Client: The site on this bacterial nucleotidyltransferase domain-containing protein mixes hydrophobic side chains with charges of both signs, across helices and a strand. How can a nanobody cover the greasy parts while accommodating the charges?

The target sequence is: MKSSAELDMVAGLADFLRSDENVIFAILFGSTAKGLSRKGSDLDVAISFREPPEGLEILAYIRSLSERAGRDVHLTILNSASALLRHQVMKYGRPITIKDRREYIGFREKTITDYQEYKYISGMNVYD

The starting nanobody is: EVQLVESGGGLVQAGGSLRLSCVASGIIDSLIFMAWYRQPPGNERDWVATIVDDFPSYADSVKGRFTVSRDNAKNTLYLQMNSLEPEDTATYYCWDYDRKIWGQGTLVTVSS

The predicted pose of the binder on its target:
């Protein structure tokens, strides 16, 4: 997030997500969250919903996000994301809206537990 | 008519520590979505840290050394900087995402 225009875009996106009653929390991740994004690159947004969108609702929601951001958005629906993806989002992402602290803390705790189980089943080091 | 004022910068030897403050003036409800940026001499502003409510995130270059925190009762955002290195030399700015305003900046110089 290096330019004034990019900072304004993130602020506007956070305002939109805060106003949406269906959004519990949202996290920017990928190269944009690490400060490595180039102008014109896609924006990676992970969202936890009260009632996750399905089918064509997903495409409509992506369109809404992309219009607000002024660039293409890749949406990750955290409600059904894999343990590995949730771990990556939590480890490398930066939250931009948190509307329910208890739900967010619960999600973090469950992600830690699920990722430890994923590592154990896959043969990775459980203690790292 | 809210202004952000950073303070706490100065000259420090490598390995040292500094605590920066960003105080919001005027009547505000809270400092929910805030960030720290820094601008090294002759370079662009780089992201340092963000905080949403009580949940921080950090750039890789400062993770483990810097800590962001907030005191809503004092309308103040803090940046605790430990194990400072010469490459941390920069003007440090706070940014308020909700109000879309920058502070004036505070200079940190880390000598070897």
């Amino acid at each position: 997030m290096k330019s004034s225009a990019e900072l304004d875009m993130v602020a506007g996106l956070a305002d939109f997500l805060r106003s949406d009653e269906n959004v519990i929390f949202a996290i920017l991740f990928g190269s944009t969250a690490k400060g490595l994004s180039r102008k014109g690159s896609d924006l990676d947004v992970a969202i936890s919903f009260r009632e996750p969108p399905e089918g064509l609702e997903i495409l409509a929601y992506i369109r809404s996000l992309s219009e607000r951001a002024g660039r293409d958005v890749h949406l990750t629906i955290l409600n059904s994301a894999s343990a590995l993806l949730r771990h990556q989002v939590m480890k490398y992402g930066r939250p931009i809206t948190i509307k329910d602290r208890r739900e967010y803390i619960g999600f973090r705790e469950k992600t830690i537990t699920d990722y430890q189980e994923y590592k154990y089943i896959s043969g990775m080091n459980v203690y790292d | 008519e809210v202004q952000l004022v950073e303070s706490g910068g100065g000259l420090v030897q490598a390995g040292g520590s500094l605590r920066l403050s960003c105080v919001a003036s005027g009547i505000i409800d809270s400092l929910i979505f805030m960030a720290w940026y820094r601008q090294p001499p002759g370079n662009e502003r780089d992201w340092v840290a963000t905080i949403v409510d009580d949940f921080p995130s950090y750039a890789d270059s400062v993770k483990g050394r810097f800590t962001v925190s907030r005191d809503n009762a004092k309308n103040t955002l803090y940046l605790q900087m430990n194990s400072l290195e010469p490459e941390d030399t920069a003007t440090y700015y706070c940014w308020d995402y909700d109000r879309k305003i920058w502070g004036q900046g505070t200079l940190v110089t880390v000598s070897s």

Consultant: Every structure and outcome here is computed, so each verdict reflects a prediction and no measurement. At the start, the binder's CDR2 lies along the target strand from R94 to I98 and reaches the helix carrying R101. Its CDR3 meets the target helix that runs through L7 and R18, while F33 in its CDR1 sits between that helix and the strand.

Client: For binding, is the binder's D98G variant a gain, a loss or neutral?

Consultant: A predicted gain. In CDR3, D98 forms a salt bridge with target R18 but also lies near the negative charge of target D15. Glycine makes no lasting contact, so relief from repulsion may outweigh the lost bridge in this setting. This variant becomes the incumbent, the design on which further changes are made.

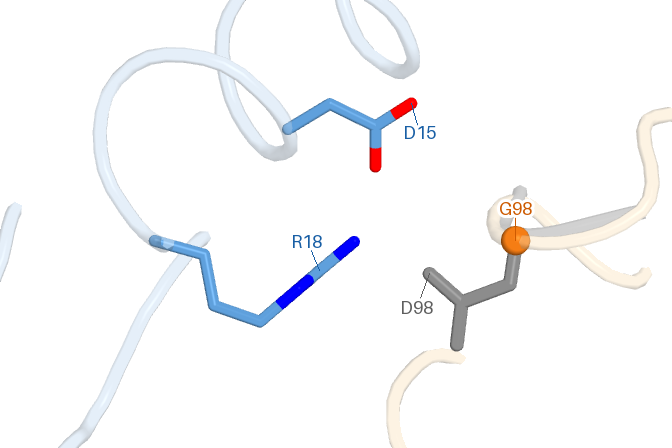
D98G beside target D15 and R18, with the old side chain in gray, the new residue in orange and target residues in blue. Each close-up shows one of several predicted models, with close polar atoms joined by dashes; the discussion ignores those that don't recur across predictions.

Client: Suppose I claim that the Y97F variant and the incumbent bind about equally. True or false?

Consultant: False; it is predicted to bind far worse. Y97 in CDR3 rests against target L7, V10 and A11, and with phenylalanine the binder cannot be placed reliably. Only a hydroxyl is removed, and those packing contacts do not explain why it matters so much. Tyrosine stays.

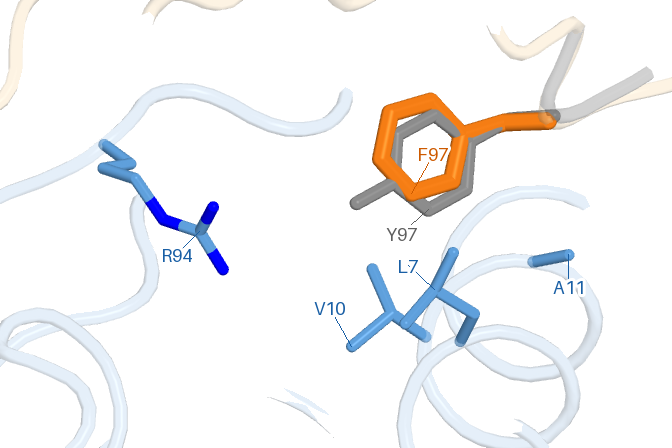
Y97F laid onto the earlier design's pose, with target L7, V10, A11 and R94.

Client: Assume F55P is introduced. Is binding predicted to drop?

Consultant: Yes, it is predicted to drop steeply. F55 in CDR2 covers target I98, R101, Y104 and I105, whereas the proline variant has no dependable binding position. Proline removes the aromatic surface and constrains the backbone, and either could be responsible. The incumbent stands.

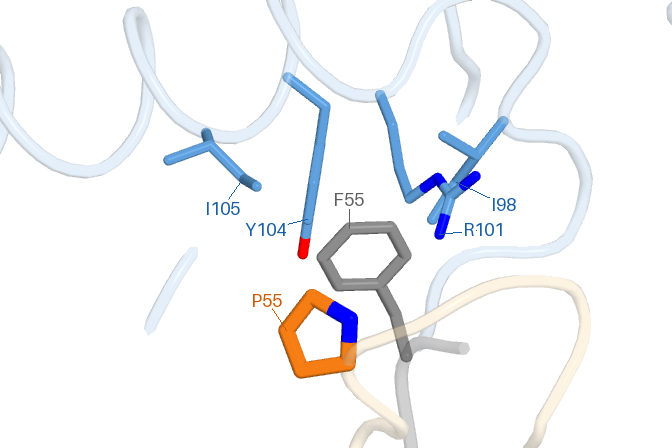
F55P with target I98, R101, Y104 and I105.

Client: Would the T50Q variant be a stronger or a weaker candidate?

Consultant: Stronger, the prediction suggests. Threonine at this CDR2 position only grazes target P95. The longer glutamine lies against target R94 and hydrogen bonds to the backbone of P95, so its amide seems to suit the strand's exposed edge. Binder D53 also gains a salt bridge to target R18, along with packing on target I98 and a hydrogen bond to its backbone. Q50 is carried forward.

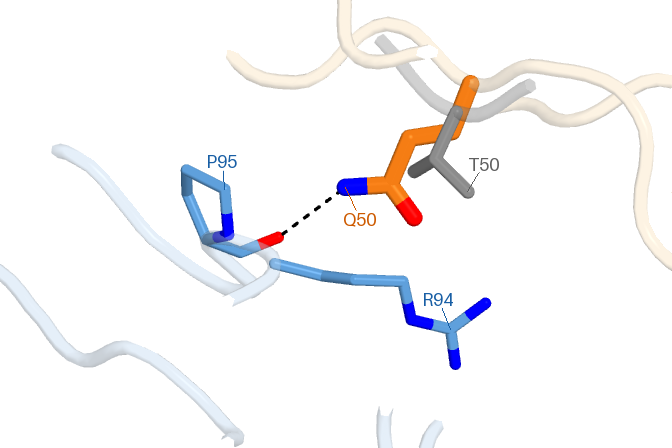
T50Q next to target R94 and P95.

Client: What would you expect from F33Y?

Consultant: Expect much weaker binding. Binder F33 sits among target V10, A14 and I96, all nonpolar, and the tyrosine variant yields no trustworthy arrangement. A hydroxyl there would probably crowd the site or shed water without finding a partner. Phenylalanine stays.

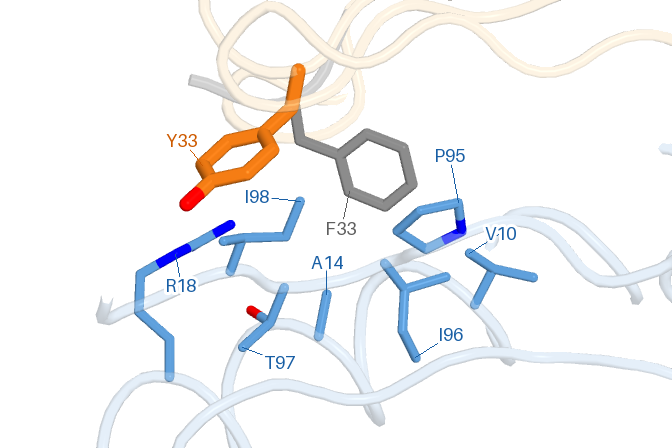
F33Y among target V10, A14, R18 and P95 to I98.

Client: Label the variant combining D54M and F55L: gain, loss or neutral?

Consultant: A loss in predicted binding. Binder D54 forms a salt bridge with target R101, which methionine merely brushes. Leucine keeps target I98 and Y104 but loses the phenylalanine's packing against R101 and I105. A hydrogen bond appears between binder Y37 and target R94, evidently without compensating. Either change could be the cause, and neither is kept.

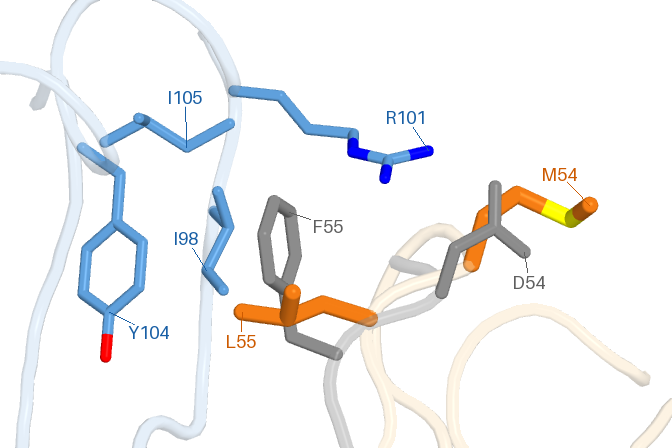
D54M and F55L with target I98, R101, Y104 and I105.

Client: True or false: a variant with I32Y and D53E binds about as well as the incumbent.

Consultant: False; it is modelled to bind better. In CDR1, I32 hardly reaches target R18, while tyrosine lies against it and hydrogen bonds to the backbone of target I98. Binder residue 53 gives up its contacts with those same residues and, as glutamate, forms a salt bridge with target R101. Binder Q50 adds a hydrogen bond to target R94, and binder K100 a salt bridge to target D15. It looks like a handover between the loops, so the credit cannot be divided. Both changes join the incumbent.

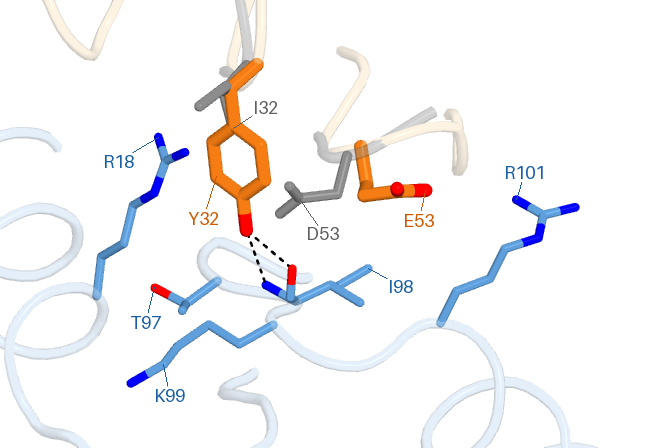
I32Y and D53E near target R18, T97, I98, K99 and R101.

Client: Assume V52I and G98D go in together. Does predicted binding fall?

Consultant: No, it is predicted to rise. Binder V52 contacts target I96, T97 and I98, and the larger isoleucine extends that to P95. Aspartate restores the salt bridge to target R18 that glycine lacks, this time without a close approach to target D15, which may be why it is now acceptable. Binder Y37 also gains a hydrogen bond to target E6, though binder K100 leaves target A11. Both changes are kept, their separate shares unknown.

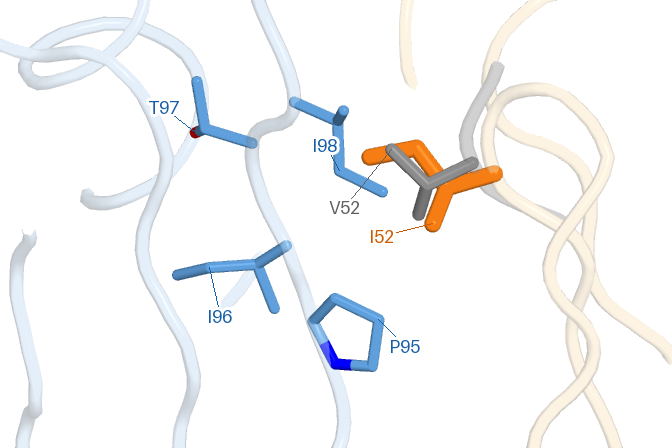
V52I against target P95, I96, T97 and I98.

Client: Is a variant with Q50T and I52V a stronger or a weaker candidate?

Consultant: Weaker, by prediction. Threonine loses the glutamine's hydrogen bonds to target R94 and the P95 backbone, while valine still spans target P95 to I98. That points toward binder position 50, in line with T50Q alone, although valine may contribute. The incumbent keeps Q50 and I52.

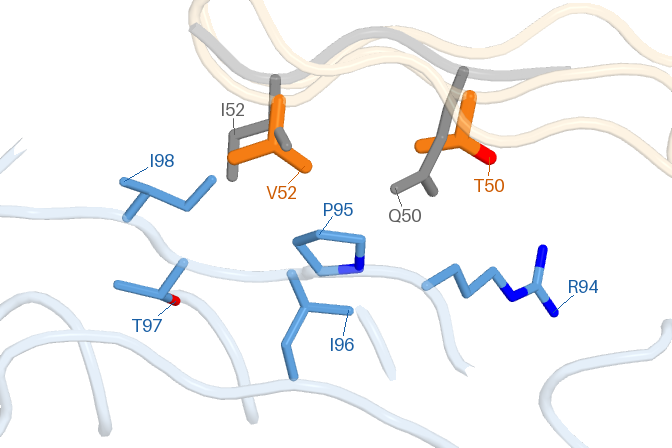
Q50T and I52V along target R94 to I98.

Client: What should I expect if Y97H is applied?

Consultant: Expect far weaker binding. Binder Y97 covers target V10 and A11, but histidine holds only V10, and the bond from binder Y37 to target E6 disappears. A smaller, more polar ring seems a poor cover for this nonpolar helix face, so the change is dropped.

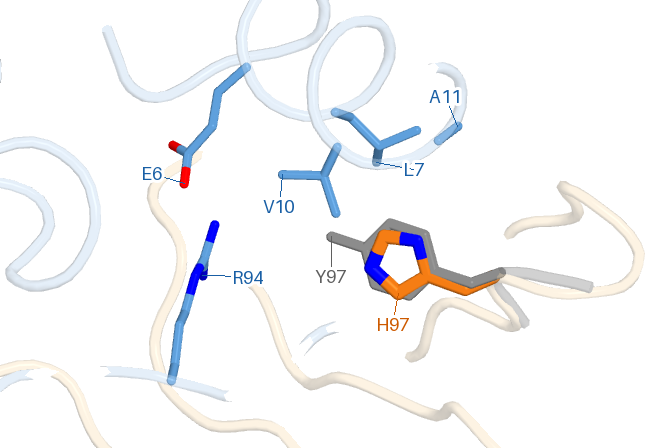
Y97H with target E6, L7, V10, A11 and R94.

Client: Gain, loss or neutral for I52G together with D54T?

Consultant: A large predicted loss. The variant removes both the isoleucine lying along target P95 to I98 and the aspartate paired with target R101, and no convincing complex emerges. Glycine may also loosen CDR2, but the pair does not reveal which change does the damage. Neither is adopted.

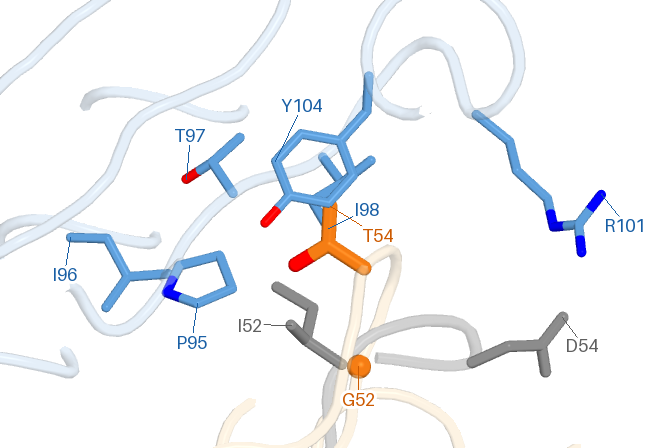
I52G and D54T laid onto the earlier design's pose, with target P95 to I98, R101 and Y104.

Client: My claim is that Y97K leaves binding about equal. True or false?

Consultant: False; computed binding is far worse. Lysine trades the tyrosine's contact with target V10 for A14, keeps A11 and forms a salt bridge with target D15, but it also approaches the positive target R18. The new ion pair apparently cannot pay for that repulsion and the missing ring. Y97 remains.

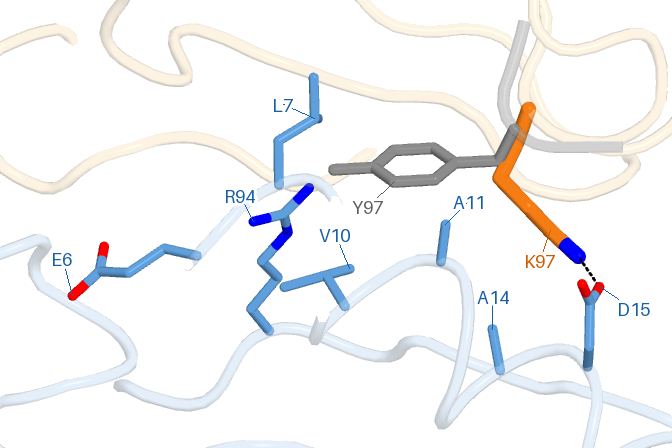
Y97K with target residues including V10, A11, A14 and D15.

Client: If D98N is introduced, is binding predicted to drop?

Consultant: Yes, it is predicted to drop. Asparagine has nearly the aspartate's shape but no charge, so the salt bridge to target R18 becomes a hydrogen bond. Binder Y37 also loses its bond to target E6. Read alongside D98G, this suggests the charge helps when it can reach target R18 while staying clear of D15. Aspartate is retained.

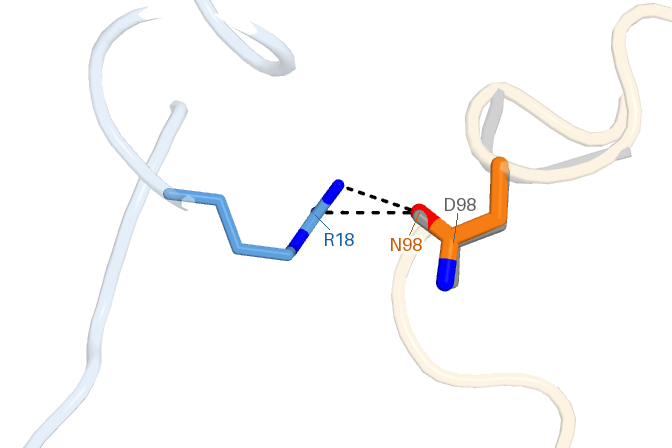
D98N beside target R18.

Client: Would F55L on its own make a stronger or a weaker candidate?

Consultant: Much weaker, as modelled. Binder F55 now reaches target R108 as well as I98, R101, Y104 and I105. Leucine keeps all but R108, and contacts slip elsewhere, including binder E53 against target I98. A broad, flat ring probably fills this patch better than a branched chain, and F55 stays.

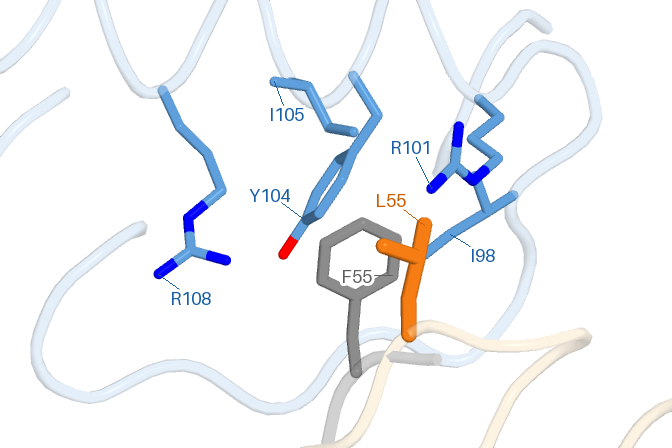
F55L with target I98, R101, Y104, I105 and R108.

Client: What would you expect of F33V combined with K100R?

Consultant: Expect a large fall in binding. Binder F33 lies against target V10 and I96, whereas valine scarcely reaches I96. In CDR3, arginine preserves the lysine's salt bridge to target D15 and adds contact with target A11. The missing ring is the likelier cause, though neither change is isolated. Both are set aside.

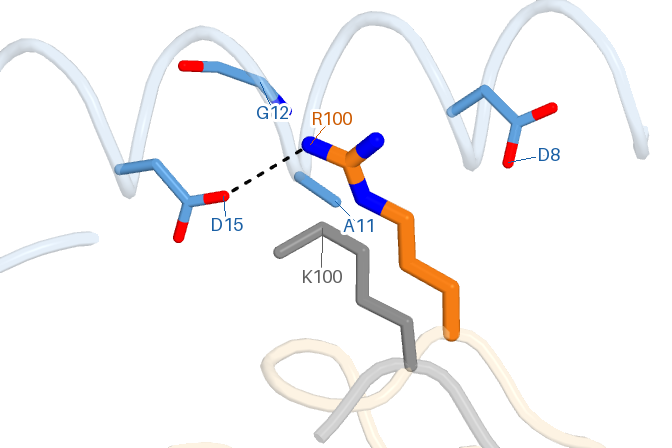
K100R near target D8, A11, G12 and D15.

Client: How would you label F55I with Y97A: gain, loss or neutral?

Consultant: A heavy loss in the prediction. Isoleucine misses the phenylalanine's contact with target R108, and alanine leaves target V10 and only skims A11. Binder W95 picks up both V10 and A11, but it does not seem to make up for removing aromatic rings from both loops. The incumbent is unchanged.

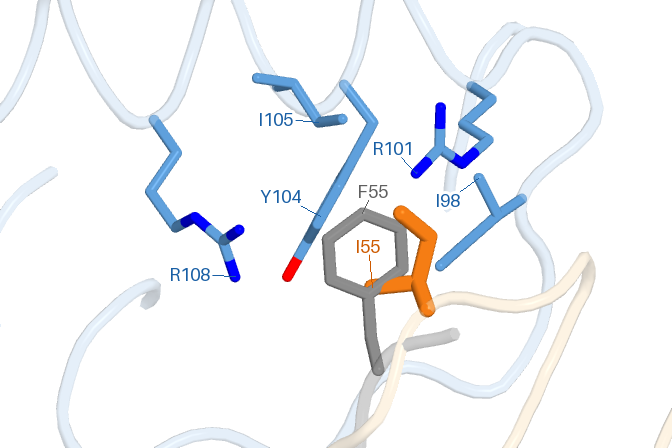
F55I with target I98, R101, Y104, I105 and R108.

Client: True or false: the D54G variant and the incumbent bind about equally.

Consultant: False; the variant is predicted to bind better. Glycine gives up the salt bridge to target R101 and has no stable contact itself. However, the backbone of binder E53 now hydrogen bonds to R101, and binder Y37 settles against target E6. Glycine's flexibility may let CDR2 turn more comfortably, something methionine and threonine would not offer. This becomes the incumbent.

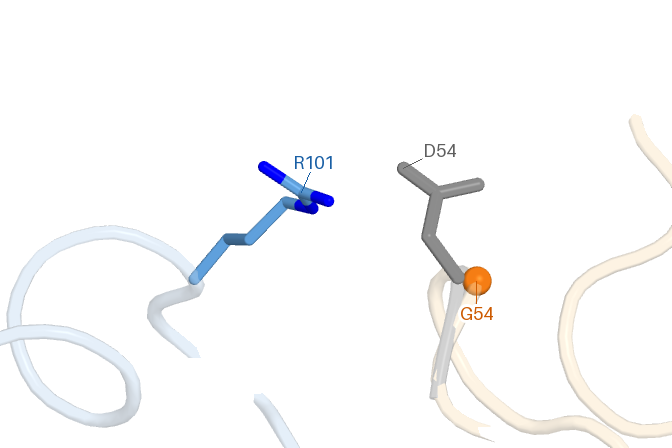
D54G beside target R101.

Client: Assume Y97E is made. Is a drop in binding predicted?

Consultant: Yes, a severe drop is predicted. With glutamate replacing the ring over target V10 and A11, the binder's placement becomes uncertain. Burying a carboxylate against nonpolar side chains would probably be costly, and the change is not kept.

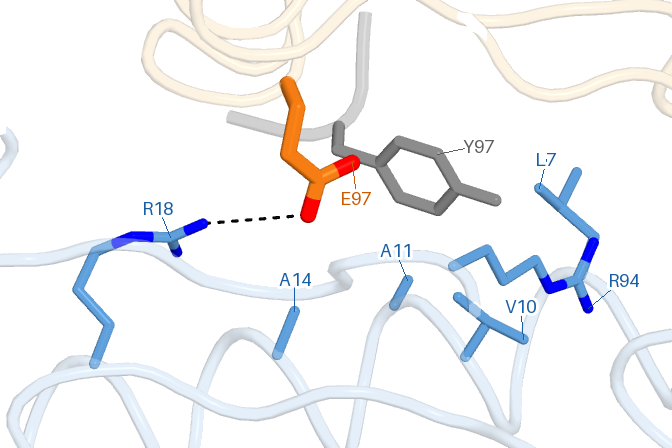
Y97E with target L7, V10, A11, A14, R18 and R94.

Client: Would F33G with Y97D be a stronger or a weaker candidate?

Consultant: Far weaker, according to the prediction. Binder F33 and Y97 share target V10 and extend to I96 and A11 respectively. Without them no reliable complex is modelled, plausibly because this hydrophobic patch loses its cover. The two effects cannot be separated, and the incumbent holds.

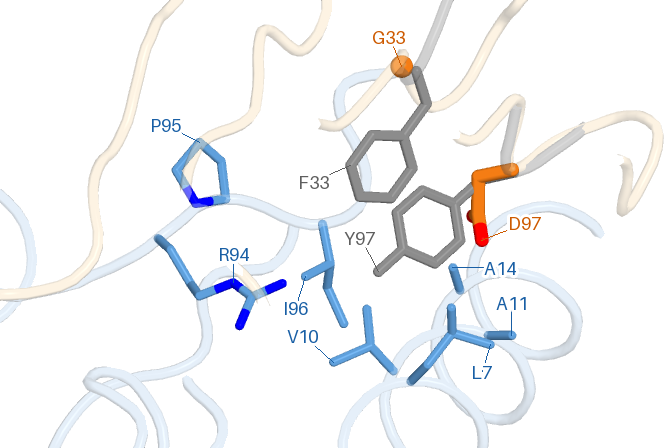
F33G and Y97D laid onto the earlier design's pose, with target residues including V10, A11 and I96.

Client: Which design comes out best overall?

Consultant: The one carrying I32Y, T50Q, V52I, D53E and D54G, with position 98 back at its original aspartate. It is predicted to bind far better than the start, and its interface is modelled with confidence.

Its sequence is: EVQLVESGGGLVQAGGSLRLSCVASGIIDSLYFMAWYRQPPGNERDWVAQIIEGFPSYADSVKGRFTVSRDNAKNTLYLQMNSLEPEDTATYYCWDYDRKIWGQGTLVTVSS

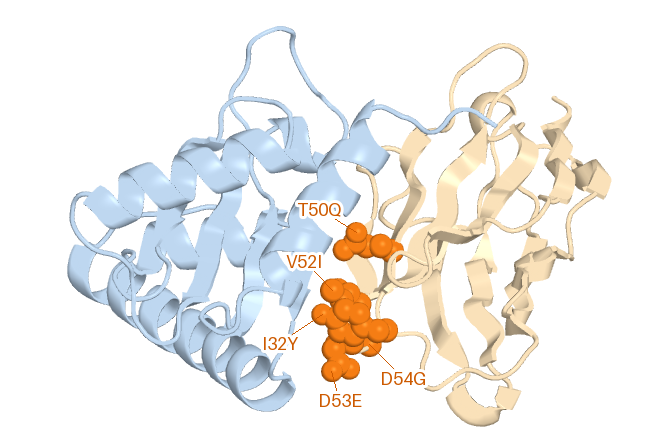
The whole final complex, with the target in pale blue, the binder in pale orange and side chains that differ from the start as orange spheres.

Client: So what does this target want from a binder?

Consultant: The predictions favor particular aromatic side chains on its hydrophobic patches: binder F33 against target V10 and I96, binder Y97 over target V10 and A11, and binder F55 between target I98 and the helix from R101 to R108. Binder Y37, W95 and W102 surround target L7, though no variant probes them.

Along the target strand, they favor side chains long enough to pack and to reach its backbone. Binder Q50 bonds to target R94 and P95. Binder Y32 bonds to target I98, and binder I52 and E53 add packing, though these three enter only through paired changes. At the charged rim, the favored design pairs binder D98 with target R18 and binder K100 with target D15, while glycine at binder position 54 fares better than a salt-bridging aspartate.

The predictions argue against shrinking the aromatic residues, putting a charge at binder position 97, or setting an acid close to target D15. Even a single hydroxyl matters, so avoid adding one to binder F33 or taking one from binder Y97.